User: Which surface of YbaB, a DNA-binding protein from Gordonia, does this 65-residue minibinder cover?

Target: MSVMDEIARNAERQLEMLEDVQTRLGALTVRETGDDGRVIVHVDVSGALTGLELLPGACKGNPIALAEAIVRTAVRAATQVFTERAEIMAAFVEDFAELTGESMEPNGPTVRPTYREHFSSKGES

Starting binder: DDDDEERIVFDLSDPAFKNYSPETKAKLIVLFIEKLQEEGIKAVNLSPEEVAEIFKELKEELEKE

Backbone model:
Amino acid sequence: MSVMDEIARNAERQLEMLEDVQTRLGALTVRETGDDGRVIVHVDVSGALTGLELLPGACKGNPIALAEAIVRTAVRAATQVFTERAEIMAAFVEDFAELTGESMEPNGPTVRPTYREHFSSKGES
Amino acid sequence: DDDDEERIVFDLSDPAFKNYSPETKAKLIVLFIEKLQEEGIKAVNLSPEEVAEIFKELKEELEKE
Repeated sequence: MSVMDEIARNAERQLEMLEDVQTRLGALTVRETGDDGRVIVHVDVSGALTGLELLPGACKGNPIALAEAIVRTAVRAATQVFTERAEIMAAFVEDFAELTGESMEPNGPTVRPTYREHFSSKGES
Repeated sequence: DDDDEERIVFDLSDPAFKNYSPETKAKLIVLFIEKLQEEGIKAVNLSPEEVAEIFKELKEELEKE
């Protein structure tokens, strides 16, 4: 095993961690209810309101009150997703820092970083 | 009880809503509900195309105000 091979493998691990965290974040959604269960919202990882369901009884009252319930429910959902996103990102930062610290082991020499992998061809499926 | 009210489901991930904050999307839903109630329209009687036209009008109203 050459030192260049170890550097390339470490870069691949870093890319895998980035792809993994992106996949986990992309799968993160929140479903929240309001108005005694008559309002259901769906929020994605960006905090975007992607879906809304109004159950029977939701529209029988004052539309201003319904609007306030929708906004309040959407804000709660966004807060929840941002909290979960922050937890995922914090864990990633710890894992990424630990990966970069492994090169300090006496088993391997320290080598200057090279350019990004993009000049090396990779197969795509 | 005799009138089973419909469940209304909105897809707010549509490109037409792409640039709106959740608060602005909620505002558009408010205007939609208000319009239905003012005109006596039940959402179950609307086709997806009719819903899209209503939201098109509401987006114009939102920008004028």

Model: It covers an exposed strand from Thr50 to Leu54, the loops on either side, and a largely hydrophobic helix face that includes Pro63, Ala67 and Ile70. The binder's first strand pairs with the target's strand, while its first helix lies against the helix face and loops. All structures and outcomes here are computed, with each effect judged by comparing predicted interfaces and nothing measured. Each mutant is compared with the parent sequence, meaning the best design so far.

User: Could D11S, P22E and I29T together cost the binder some of its grip?

Model: Yes, the predicted grip loosens drastically, with no reliable bound pose. In the parent's first helix, Ile29 rests against target Leu52 and Ile70, while Pro22 has no lasting contact. Strand residue Asp11 only grazes target Thr50. A smaller, polar threonine may suit Ile29's greasy site poorly, but the three substitutions cannot be separated.

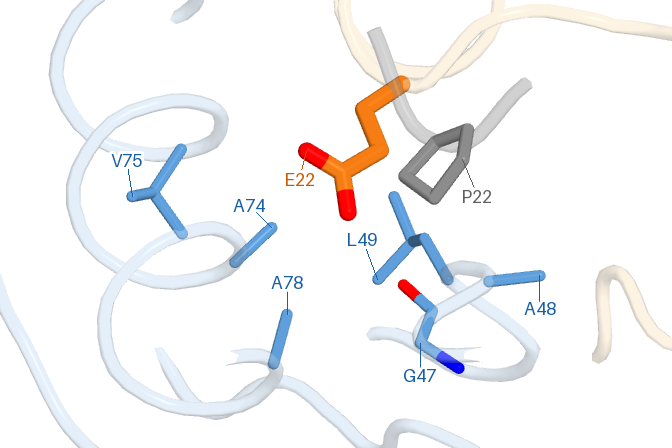
P22E is shown near target Leu49, Ala74 and Val75, with the old side chain gray, the new one orange and target residues blue. Each close-up shows one of several predicted models, with close polar atoms joined by dashes; only those that persist from model to model count as bonds in the text.

User: Does the R7H mutant lose or gain affinity relative to the parent sequence?

Model: It loses predicted affinity. Arg7, in the loop before the binder's strand, lies against target Leu55. Histidine keeps that contact and adds a hydrogen bond to target Glu53, while binder Glu5 loses its bond to the backbone of target Gly57. These contacts do not clearly explain the decline.

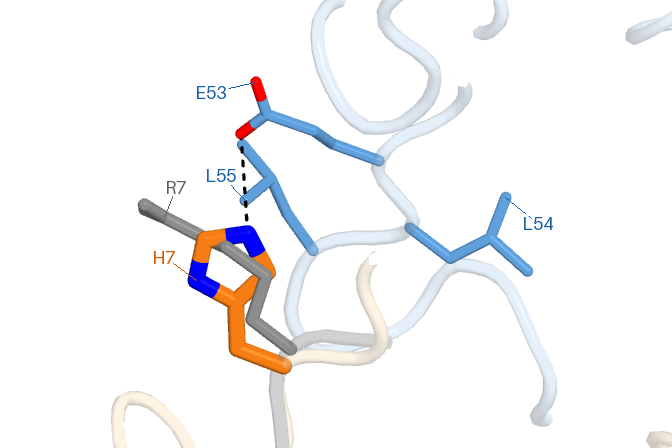
R7H is shown beside target Glu53, Leu54 and Leu55.

User: Is binding better after I29Y, or not?

Model: It is predicted to be much worse, and no dependable pose emerges. This single substitution replaces the isoleucine that meets target Leu52 and Ile70. Tyrosine's rigid ring and hydroxyl probably fit badly in that nonpolar space.

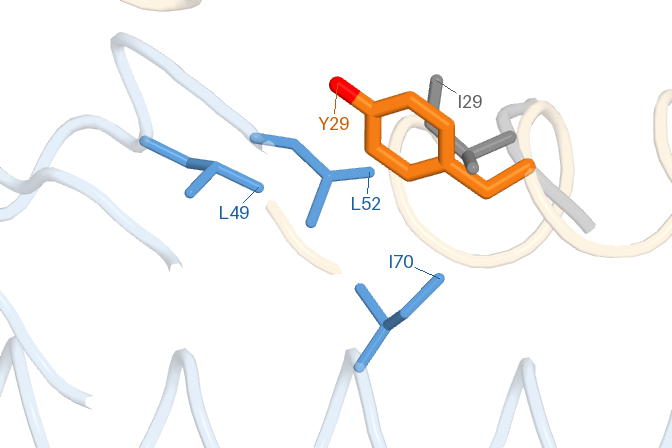
I29Y is overlaid on the parent's pose near target Leu49, Leu52 and Ile70.

User: Could E5D, L12F and A26L weaken the binder's hold?

Model: Yes, the modelled hold weakens. Glu5 lies against target Pro56 and bonds to Gly57, whereas the shorter aspartate only brushes Pro56. Just past the binder's strand, Phe12 keeps leucine's contacts with target Leu49 and Thr50. In the helix, Leu26 extends alanine's contact with target Ile70 to Val71, but binder Lys25 stops packing against target Leu49. Larger side chains may shift the fit, though no one substitution can be blamed.

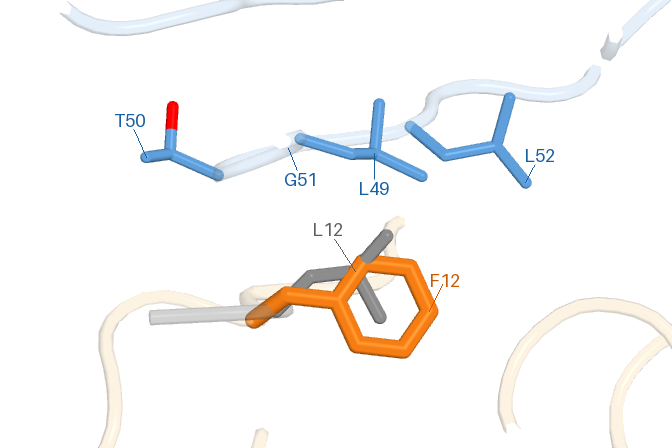
L12F is shown with target Leu49, Thr50, Gly51 and Leu52.

User: With I8L, P22I and E65Q, is affinity lost or gained?

Model: The mutant gains predicted affinity and becomes the parent sequence. Unlike proline, Ile22 reaches target Val71 and Ala74, a plausible benefit on this hydrophobic helix face, though it is not tested alone. Leu8 preserves the strand's backbone hydrogen bond to target Leu54, and the binder's last residue has no steady contact as either glutamate or glutamine. The gain comes despite binder Glu5 losing its bond to Gly57 and binder Ile33 losing contact with Leu54.

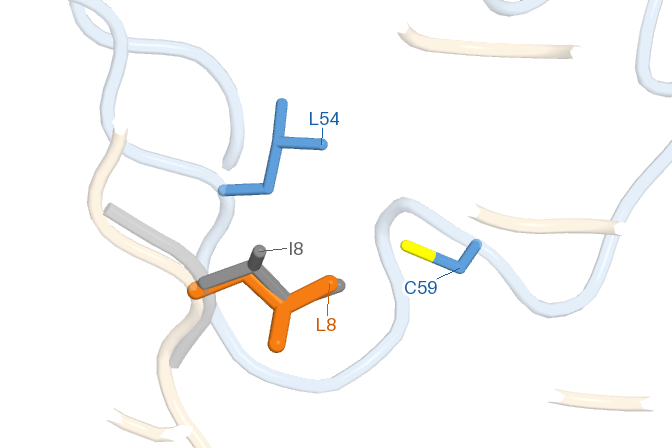
I8L is shown near target Leu54 and Cys59.

User: Do D11P and E34A make binding better, or not?

Model: They make predicted binding worse. Glu34, in the binder's helix, leans on target Pro63, and alanine no longer makes that contact. Pro11 skims target Thr50 just as aspartate does, but proline lacks a backbone NH and could strain the binder's strand. Either change may contribute.

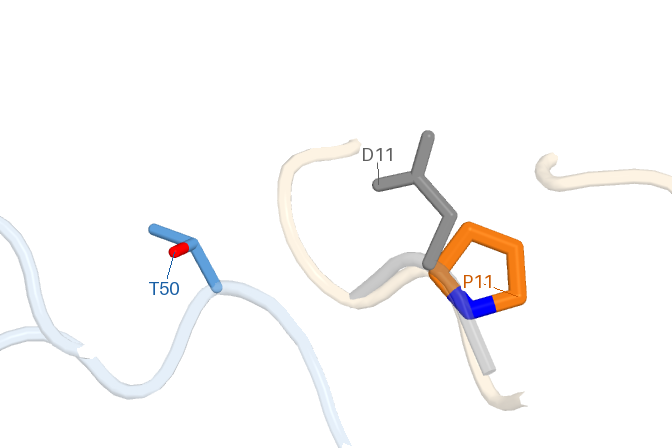
D11P is shown next to target Thr50.

User: Could L12Q loosen the grip?

Model: Yes, the computed grip loosens sharply, leaving no trustworthy pose. Binder Leu12 nestles against target Leu49 and Thr50 and forms a backbone hydrogen bond with Thr50. Glutamine could in principle make the same backbone bond, so the likely problem is a polar amide where a hydrophobic side chain fits.

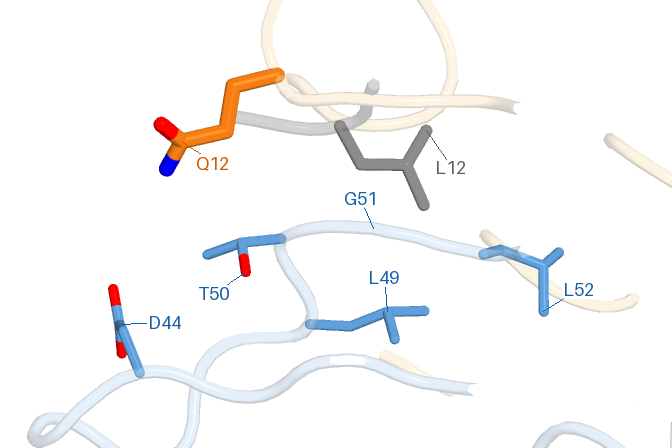
L12Q is shown among target Asp44, Leu49, Thr50 and Leu52.

User: Does I29W lose or gain affinity against the parent sequence?

Model: It loses a great deal of predicted affinity, and the binder cannot be placed with confidence. In this parent, Ile29 sits against target Leu52. Tryptophan is largely hydrophobic but far bulkier. Together with the tyrosine result, this suggests that the site has little room for a large ring.

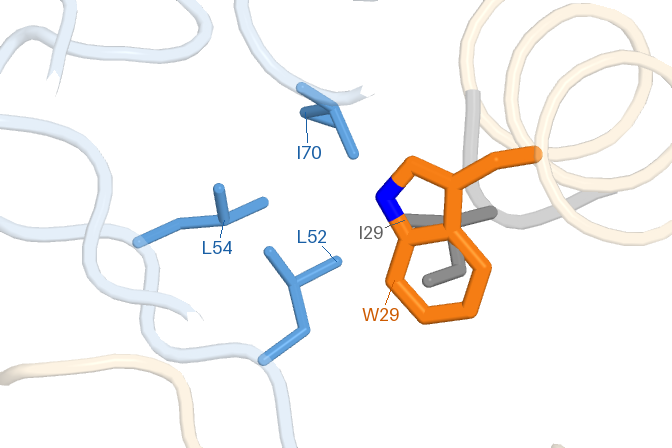
I29W is shown near target Leu52, Leu54 and Ile70.

User: Is binding better with R7W and L12V?

Model: No, it is predicted to be worse. Arg7 now forms a salt bridge with target Glu53 as well as touching Leu55. Tryptophan gives up the bridge and lies on Leu55 and Pro56. Val12 retains leucine's contacts with target Leu49 and Thr50, but binder Phe10 loses touch with target Leu54. The shorter valine may fill its site less well, though its effect cannot be separated from tryptophan's.

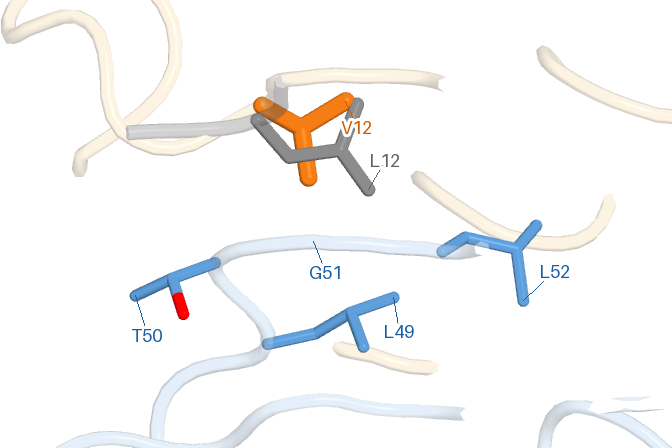
L12V is shown with target Leu49, Thr50, Gly51 and Leu52.

User: Could R7E, D11I and K25R cost the binder some grip?

Model: Yes, a great deal in the prediction, which finds no convincing pose. Glu7 puts a negative charge where arginine pairs with target Glu53, so repulsion is plausible. Arg25 replaces a helix lysine that both rests on target Leu49 and bonds to its backbone, and Ile11 replaces an aspartate that hardly meets target Thr50. Which matters most is unresolved.

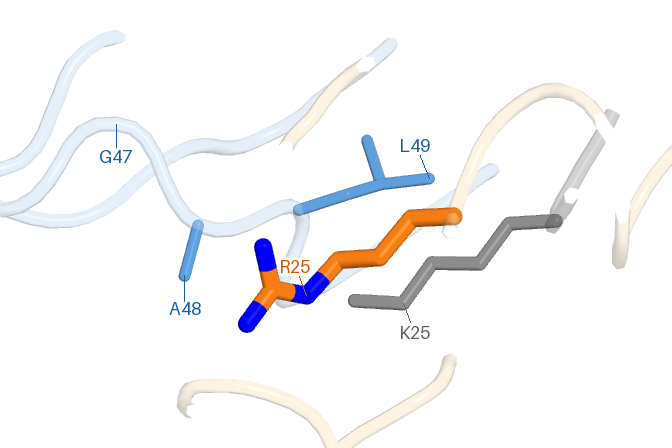
K25R is shown beside target Gly47, Ala48 and Leu49.

User: Does the Q37K mutant lose or gain affinity?

Model: It gains predicted affinity, and Q37K joins the parent sequence. Gln37, in the binder's first helix, bonds to the backbone of target Cys59 in the starting design but only grazes it in the current parent. Lysine restores the hydrogen bond, probably because its long, flexible side chain brings a charged donor within reach of the backbone carbonyl.

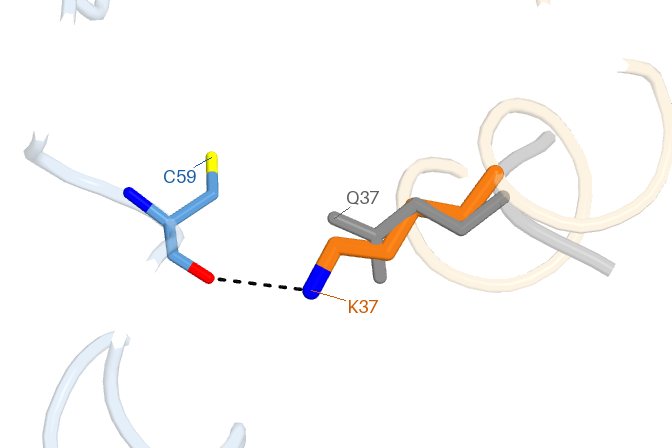
Q37K is shown next to target Cys59.

User: Is binding better after F10Y, L12A and S13A, or not?

Model: It is far worse in the prediction, although the backbone bonds from these positions to target Leu52 and Thr50 survive. Strand residue Tyr10 touches target Leu54 as well as phenylalanine's partner Leu52, and loop residue Ala13 meets Thr50 as serine does. Ala12 still touches target Leu49 and Thr50 but loses leucine's contact with Gly51 in this parent. So large a drop is not obvious from the contacts. An underfilled site at position 12 or a buried tyrosine hydroxyl could contribute.

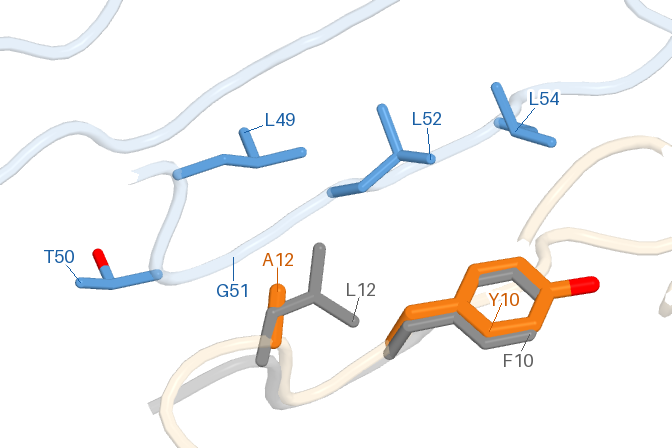
L12A and F10Y are shown with target Leu49, Thr50, Gly51, Leu52 and Leu54.

User: Could D3V and E6Q weaken the hold on the target?

Model: No, the predicted hold tightens, and both substitutions enter the parent sequence. They lie in the binder's acidic N-terminal loop. Val3 brushes target Cys59, where aspartate has no steady contact. Gln6 keeps glutamate's light contacts with target Leu54, Leu55 and Pro56, but not Cys59. The clearer change is at binder Asp4, which gains a backbone hydrogen bond with target Gly57 and settles against Lys60. Removing two negative charges may help this loop lie against the target.

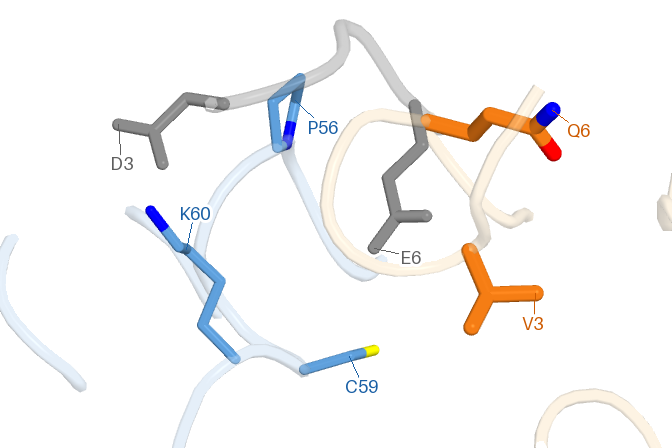
E6Q and D3V are shown near target Pro56, Cys59 and Lys60.

User: Do R7H and N45D bring a loss or a gain in affinity?

Model: Neither, according to the prediction, so the parent stays. His7 replaces arginine's salt bridge to target Glu53 with a hydrogen bond and still touches Leu55. Binder loop position 45 has no lasting contact with either side chain. R7H alone is unfavorable in the starting design, so its effect may depend on the surrounding sequence.

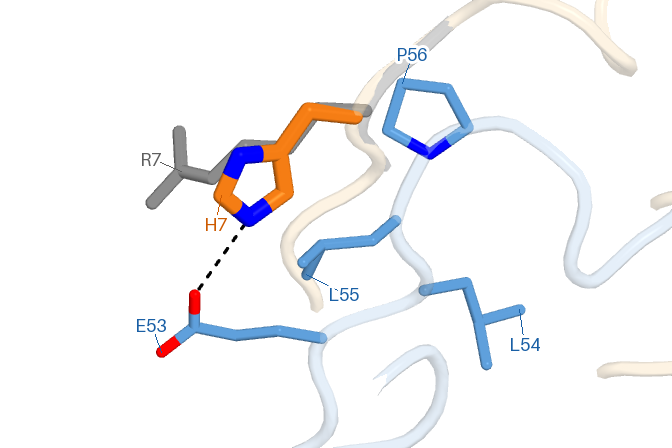
R7H is shown with target Glu53, Leu54, Leu55 and Pro56.

User: Is binding better once D4Y, L12I and A26P are made?

Model: No, predicted binding is much worse. Tyr4 keeps aspartate's contacts with target Gly57 and Lys60 and adds Cys59. Ile12 adds target Gly51 to leucine's contacts, and Pro26 reaches target Leu49 and Val71 as well as alanine's partner Ile70. However, binder Ile22 and Glu23 both lose contact with Val71. Proline may distort the binder's helix, though the other substitutions could share the blame.

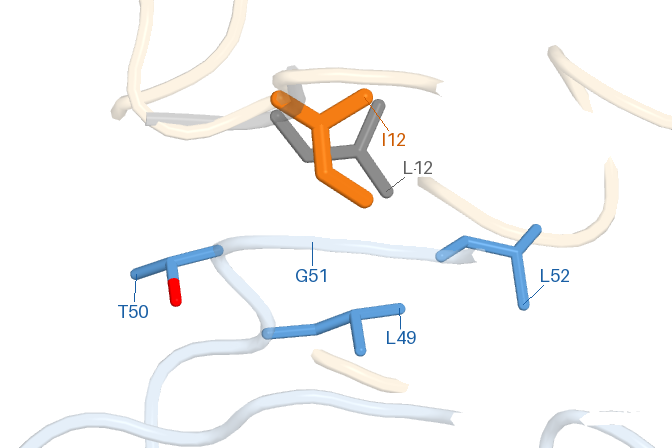
L12I is shown with target Leu49, Thr50, Gly51 and Leu52.

User: Could E5D and L62Y cost any grip?

Model: Yes, the modelled grip loosens. Binder Asp5 forms a salt bridge with target Lys60, whereas glutamate only skims Pro56. Position 62, in the binder's second helix, has no steady target contact as leucine or tyrosine. The contacts leave this loss unexplained.

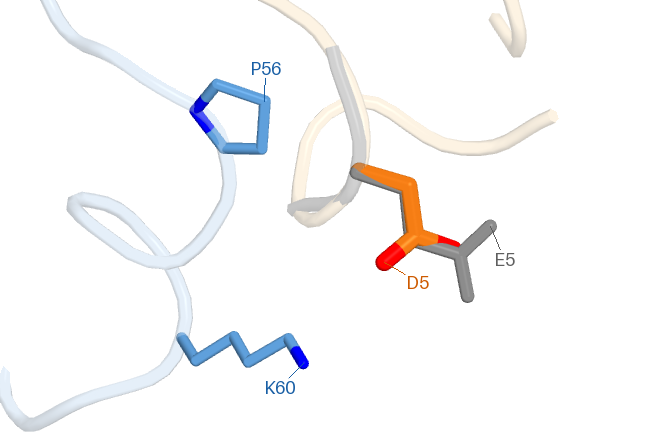
E5D is shown near target Pro56 and Lys60.

User: Does the mutant with R7F and E34I lose or gain affinity?

Model: Predicted affinity is about unchanged, and neither substitution is kept. Phe7 gives up arginine's salt bridge but spreads along the target from Glu53 to Pro56. Ile34 maintains glutamate's contact with target Pro63, and binder Glu5 gains a salt bridge with target Lys60. The new interactions may offset the lost one.

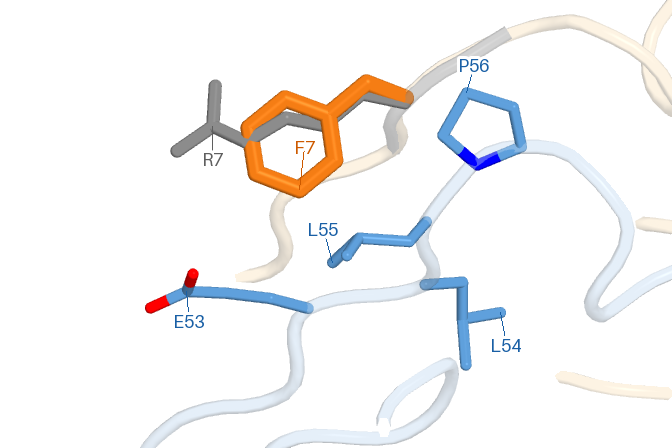
R7F is shown along target Glu53, Leu54, Leu55 and Pro56.

User: Which design comes out best overall?

Model: The one carrying D3V, E6Q, I8L, P22I, Q37K and E65Q. It has a confidently modelled interface and is predicted to bind far better than the starting design.

Its sequence: DDVDEQRLVFDLSDPAFKNYSIETKAKLIVLFIEKLKEEGIKAVNLSPEEVAEIFKELKEELEKQ

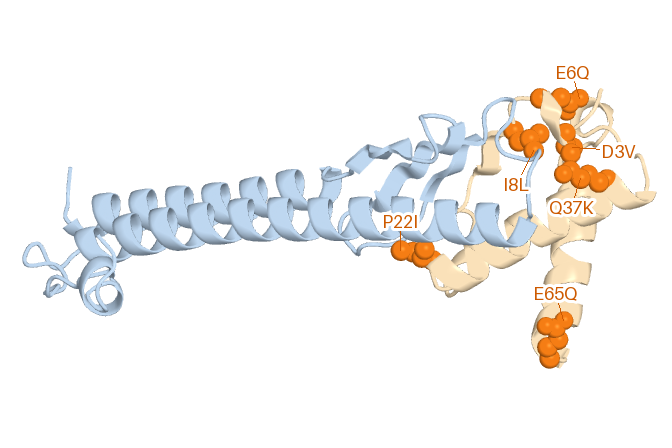
The whole final complex is shown with the target pale blue, the binder pale orange and side chains that differ from the start as orange spheres.

User: What does this target want from a binder?

Model: The predictions favor backbone pairing from binder positions 8, 10, 12 and 13 to target Leu54, Leu52 and Thr50, supported by well-fitted hydrophobic side chains. That means Phe10 against Leu52 and Leu54, Leu12 against Leu49 and Thr50, and Ile29 against Leu52. Along the target's helix, they favor a hydrophobic residue at binder position 22 for Val71 and Ala74, with small Ala26 on Ile70, Val30 near Ala67, and enough length at position 34 to reach Pro63.

At the edges, the preferred design uses Lys25 and Lys37 to bond to the backbones of target Leu49 and Cys59, and a less acidic N-terminal loop whose Asp4 meets target Gly57 and Lys60. Arg7 suits target Glu53, although histidine and phenylalanine are tolerated in some combinations.

The clearest things the predictions advise against are large aromatic rings at binder position 29 and polar glutamine at 12. With less certainty, because these come with other substitutions, they also disfavor resizing Leu12, a negative charge at 7, and proline at 11 or 26.